Mutating a minibinder against MalT

The target is the HTH-type transcriptional regulator MalT from Enterobacterales, possibly just one domain of it.

Target sequence: MGTQERAFQLIKEQHLEQLPMHEFLVRIRAQLLWAWARLDEAEASARSGIAVLSTFQPQQQLQCLTLLVQCSLARGDLDNARSQLNRLENLLGNGRYHCDWISNADKVRVIYWQLTGDKKSAANWLRHTPKPAFANNHFLQGQWRNIARAQILLGEFEPAEIVLEELNENARSLRLMSDLNRNLLLLNQLYWQSGRKNDAQRVLLDALQLANRTGFISHFVIEGEAMAQQLRQLIQLNTLPEMEQHRAQRILREINQHHRHKFAHFDEGFVERLLNHPDVPELIRTSPLTQREWQVLGLIYSGYSNEQIAGELAVAATTIKTHIRNLYQKLGVAHRQDAVQHAQQLLKMMGYGV

Starting binder: MSDEDEDEDEEEIERHDKLLSRFEEGIENGNHEEVLDALEEAIDDIEDEEDSEDVVLDLLRILQDDLHFDIIDYRFFDDDD

All structures and binding effects here come from computation, not measurement.

The first candidate puts H32W and I43V into the binder's second helix, and the predicted effect on binding is unfavorable. The new tryptophan still lies against target W36 and reaches T214, but the histidine's hydrogen bond to W36 is gone. Binder I43 spans target H22, L25 and V26, whereas the shorter valine touches only L25, and the pose shifts. Either loss could matter, and the starting design stays the incumbent.

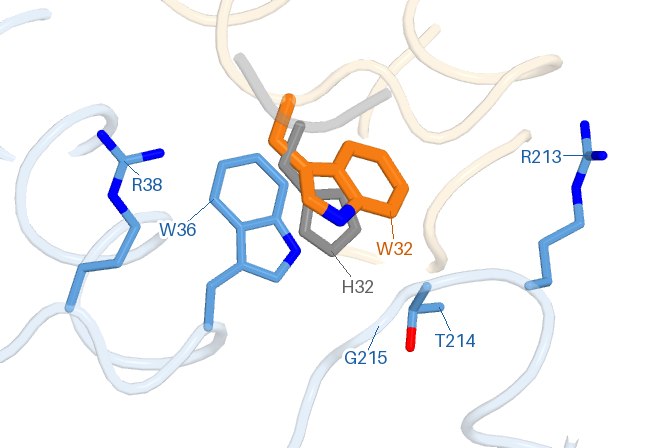
H32W beside target W36 and T214, with the old side chain gray, the new one orange and target residues blue. Only one of the repeated predictions is pictured each time, with dashes for its possible hydrogen bonds; only those that persist from model to model count as bonds in the text.

Owing to I43V and L63E, the modelled complex weakens sharply, and no reliable pose emerges. Binder L63, in the third helix, normally rests on target L32. Glutamate would put a charge against that leucine, a plausible cost on top of shortening binder I43.

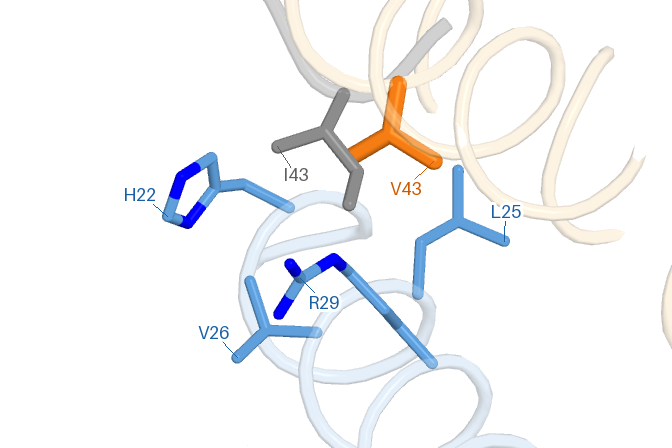
I43V near target H22, L25 and V26, with the variant overlaid on the earlier pose.

The prediction for L63W with D70H is strongly unfavorable, again without a trustworthy pose. Tryptophan may be too bulky for the spot on target L32. In the binder's tail loop, histidine would give up D70's salt bridge to target R182 and perhaps its hydrogen bond to S178. The two effects can't be separated here.

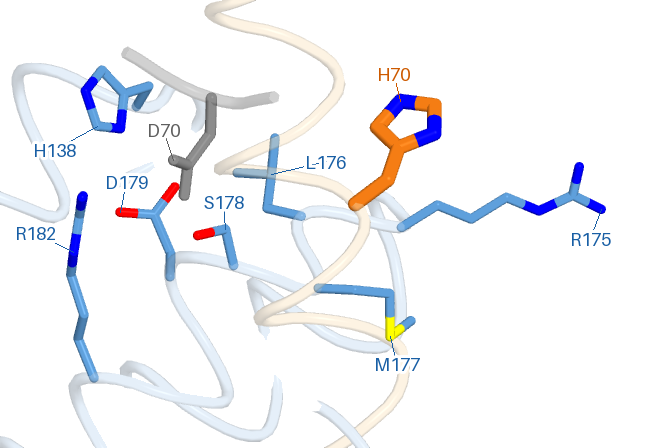
D70H near target H138, S178 and R182, with the variant overlaid on the earlier pose.

If the binder acquires I46L and F76L, the complex is expected to be less stable. At the end of the second helix, leucine keeps target H22 and L25 but misses M21. In the tail, F76 lies on target F24, while its replacement meets W101 instead. Binder L67 also loses target F216, so thinner hydrophobic packing is a reasonable explanation.

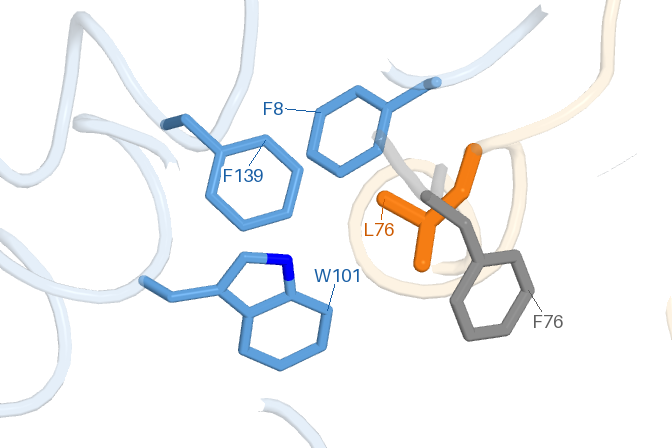
F76L with target F8, W101 and F139, the old binder superposed on the new pose.

With E33N and I72D, the binder is predicted to bind more avidly. In the second helix, N33 trades a salt bridge with target R38 for a hydrogen bond. In the tail, I72 only grazes target Q31 and F139, but aspartate makes a backbone hydrogen bond with Q31, contacts N104, pairs with K107 and hydrogen-bonds to H138. Binder I71 also settles onto target I28. A polar residue seems to suit this polar patch, though neither mutation is tested alone. Both carry forward in the new incumbent.

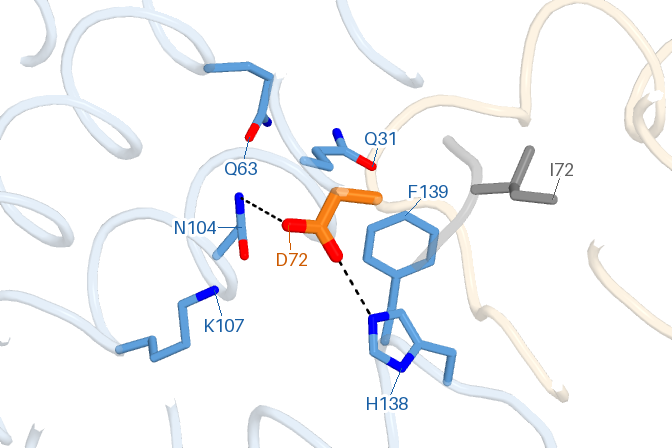
I72D among target Q31, N104, K107 and H138, the old binder superposed on the new pose.

For E49A with H68F, the computed call is strongly unfavorable, and the binder finds no dependable pose. Its E49, in the loop between the second and third helices, has no lasting target contact. Its H68 sits at the start of the tail, against target M177 and with a backbone hydrogen bond to S178. That makes the larger, nonpolar phenylalanine the likelier culprit.

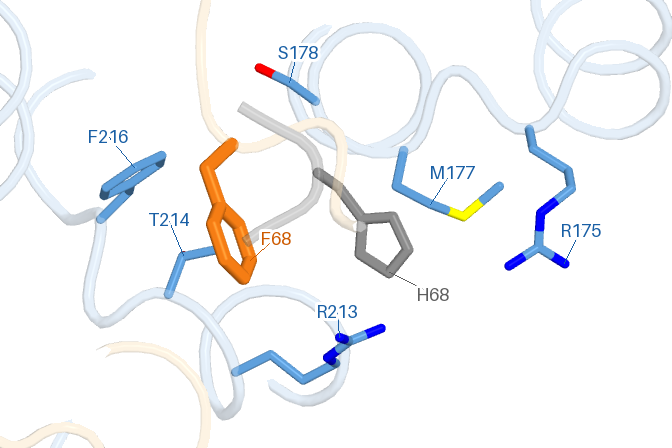
H68F near target M177, S178 and T214.

After I43M and E47D, the modelled complex holds about as well as before. Methionine still covers target H22, L25 and V26, though not R29, so a long hydrophobic residue seems acceptable here. Aspartate loses binder E47's hydrogen bond and packing with target H22 at no evident net cost. The incumbent stays.

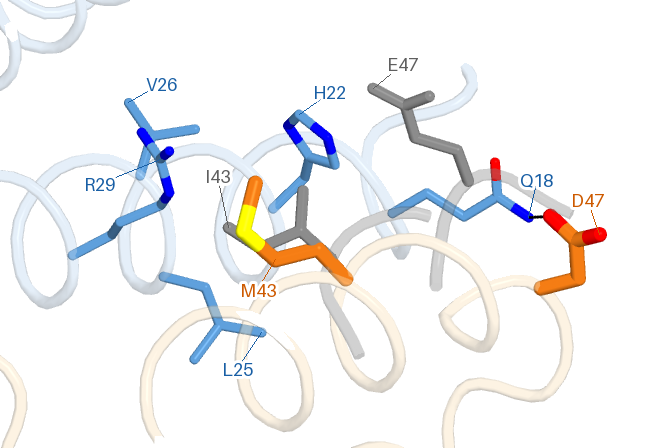
I43M and E47D facing target H22, L25, V26 and R29.

The predicted effect of E49G with F69W is essentially null, and neither is kept. Glycine, like the glutamate, makes no steady target contact. In the tail, tryptophan meets the same target Q31, L32 and F216 as phenylalanine, suggesting room for a larger ring. Binder L63 gains target I28 while binder I43 loses target H22.

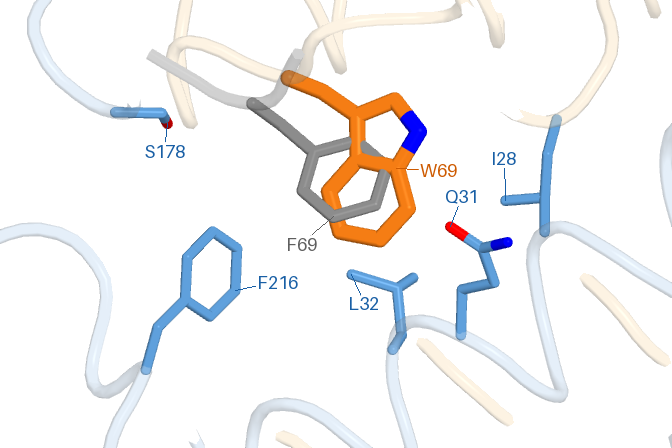
F69W against target Q31, L32 and F216.

Assuming the binder takes on E40T, E47P and L60E, the complex should be about as stable as before, by prediction. In the second helix, T40 swaps a salt bridge to target R29 for a hydrogen bond, and P47 touches target H22 without hydrogen-bonding. In the third, E60 keeps target F24 but loses I28. Apparently none of the three original side chains is essential, but the incumbent stands.

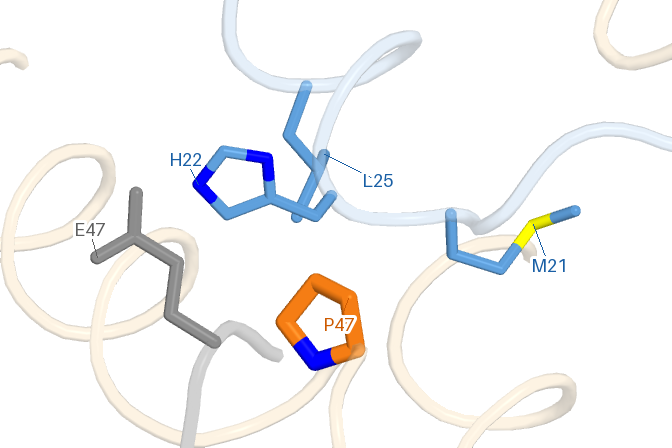
E47P beside target M21, H22 and L25, the old binder superposed on the new pose.

With L36R and D70L, the binder may well bind far less avidly, as modelling gives no convincing pose. Binder L36 nestles against target L33 and W36, an awkward place for a charge, especially with target R38 nearby. Leucine would also put a nonpolar group where binder D70 meets target H138 and D179.

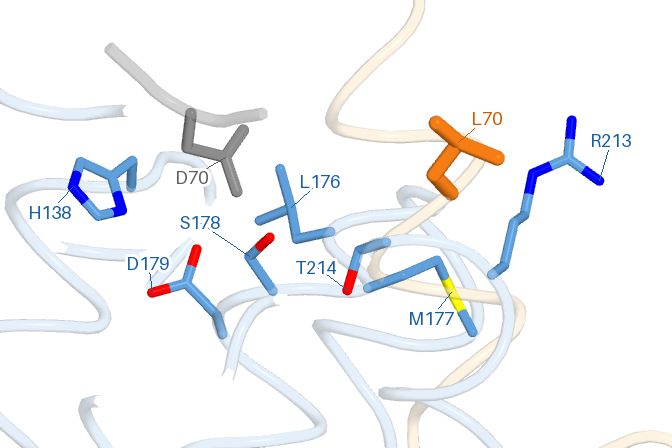
D70L near target H138, S178 and D179, with the variant overlaid on the earlier pose.

E40I with L67I draws a strongly unfavorable prediction, with no credible pose. Isoleucine can neither pair with target R29, as binder E40 does, nor hydrogen-bond to it like threonine. Binder L67 ends the third helix against target T214 and F216, where a side chain branching nearer the backbone may fit poorly. Either could be responsible.

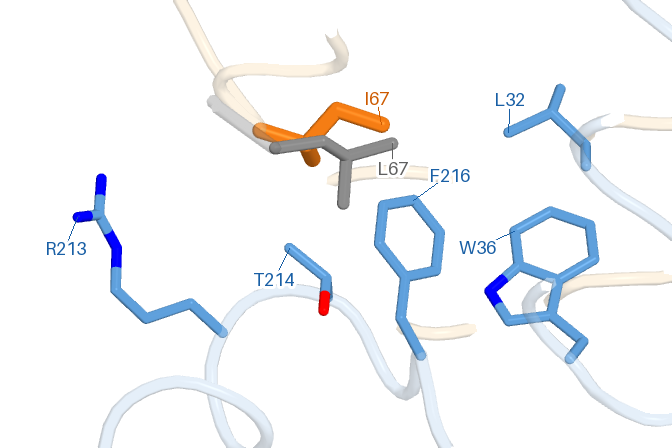
L67I near target T214 and F216.

Owing to D51N, L60A and Y74P, the modelled complex strengthens. Binder residue 51, in the loop between helices, has no steady target contact either way. Alanine at 60 keeps target F24 and gives up I28. The clearest change is in the tail, where Y74 lies on target F24 but proline sits against W101 and F139. Proline stacks well on aromatic rings and stiffens a loop, which may outweigh binder I43 losing target H22 and binder I71 losing target I28. The credit belongs to the trio, which joins the incumbent.

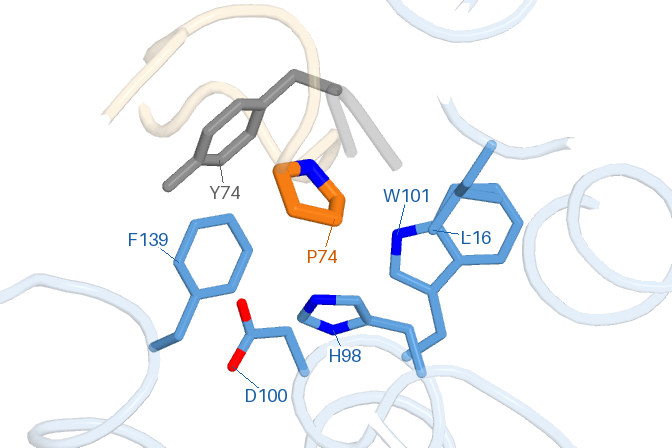
Y74P by target W101 and F139, the old binder superposed on the new pose.

For E53R with I71P, the predicted effect is strongly unfavorable. Arginine, in the third helix, touches target M21 just as glutamate does. Proline, however, loses the hold that binder I71 has on target F24. The pose shifts, and binder I43, A60 and F69 lose target V26, F24 and F216 respectively. The proline is the more natural suspect, perhaps because it distorts the tail.

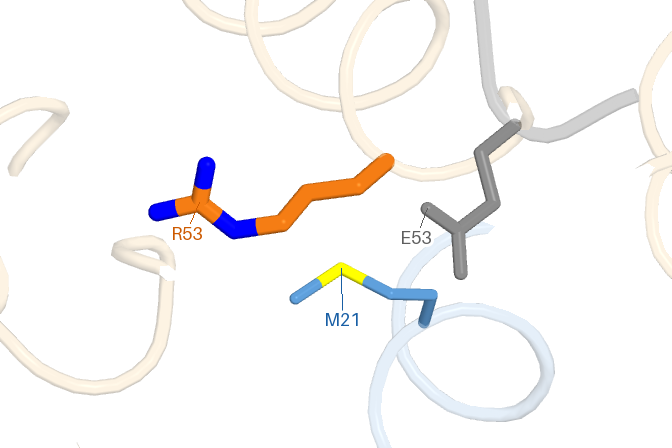
E53R next to target M21.

Given L39V, E47D and E53R, the complex is expected to be about as stable as the incumbent's, which is retained. In the second helix, valine keeps leucine's contact with target R29 and adds L25. Binder D47 again lets go of target H22, and R53 stays on target M21. That E53R is tolerated here points further to I71P in the previous candidate.

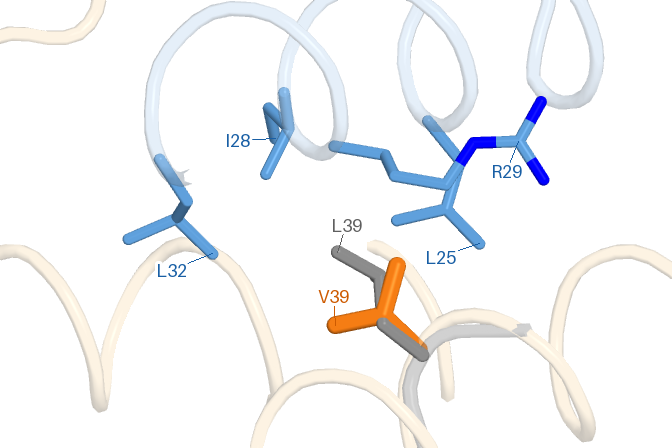
L39V among target L25, I28, R29 and L32.

With E40D, E53R and D70Y, the binder is predicted to bind much as before, so none carries forward. Binder D40 preserves the salt bridge to target R29, and R53 remains on target M21. Tyrosine loses the bridge to target R182 but also escapes the like charge of D179, while touching H138 and L176 and making a backbone hydrogen bond with Q31. So lost charge at binder position 70 can't by itself explain the earlier D70H and D70L results.

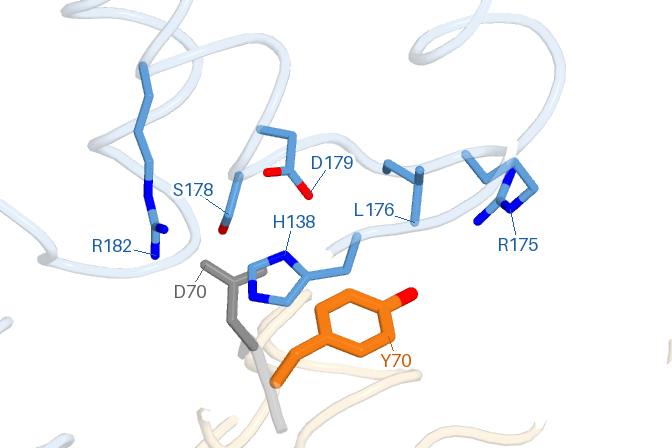
D70Y near target H138, L176, D179 and R182.

The computed call on D70Q with R75V is neutral, leaving the incumbent in place. Glutamine, like tyrosine, keeps target H138 and gains the backbone bond with Q31. Further along the tail, R75 touches target P20 but sits near the positive R27, whereas valine rests on W101. Relieving these like-charge pairs brings no clear net gain.

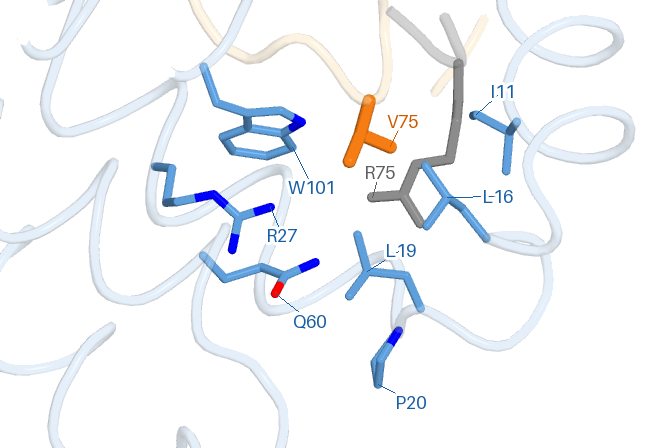
R75V with target P20, R27 and W101.

Owing to L39Q, E53Y and D73P, the predicted complex weakens greatly, and no pose is reliable. Glutamine makes binder position 39 polar where leucine and valine both pack against target R29, and tyrosine adds bulk by target M21. Proline removes binder D73's salt bridge to target R27 and may disturb its contacts with F24 and W101. No single cause can be picked out.

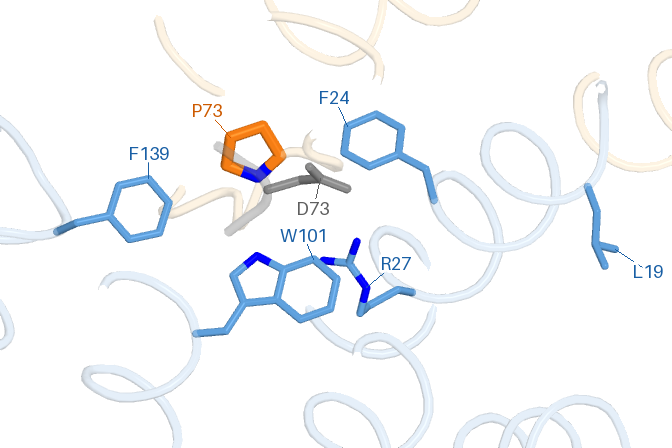
D73P near target F24, R27 and W101.

The best design carries E33N, D51N, L60A, I72D and Y74P. It is predicted to bind far better than the start, with a confidently modelled interface.

Final binder: MSDEDEDEDEEEIERHDKLLSRFEEGIENGNHNEVLDALEEAIDDIEDEENSEDVVLDLARILQDDLHFDIDDPRFFDDDD

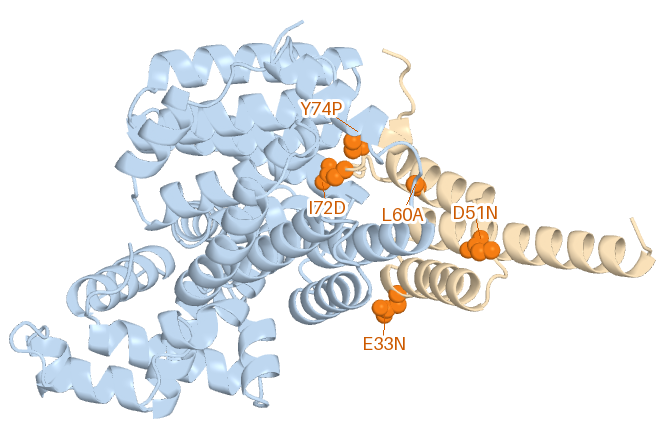
The final complex, with the target pale blue, the binder pale orange and side chains changed from the start as orange spheres.

The predictions favor hydrophobic helix faces along the target's surface from M21 to W36. On the binder, that means leucine at 36 and 63, isoleucine or methionine at 43 and isoleucine at 46, with L67 and an aromatic residue at 69 against target F216. Binder position 40 does well with an acid or hydrogen-bonding group for target R29, while 47 and 60 tolerate variety.

In the binder's tail, the predictions favor aspartate at 72 for target Q31 and H138, and proline at 74 for target W101 and F139. They also support keeping binder H68, D73 for target R27, and I71 and F76 for target F24. Binder position 70 accepts aspartate, glutamine or tyrosine.

The changes to avoid, all seen only in combination, are charge at binder positions 36 and 63, valine at 43, extra bulk at 63 or 68, and proline at 71 or 73.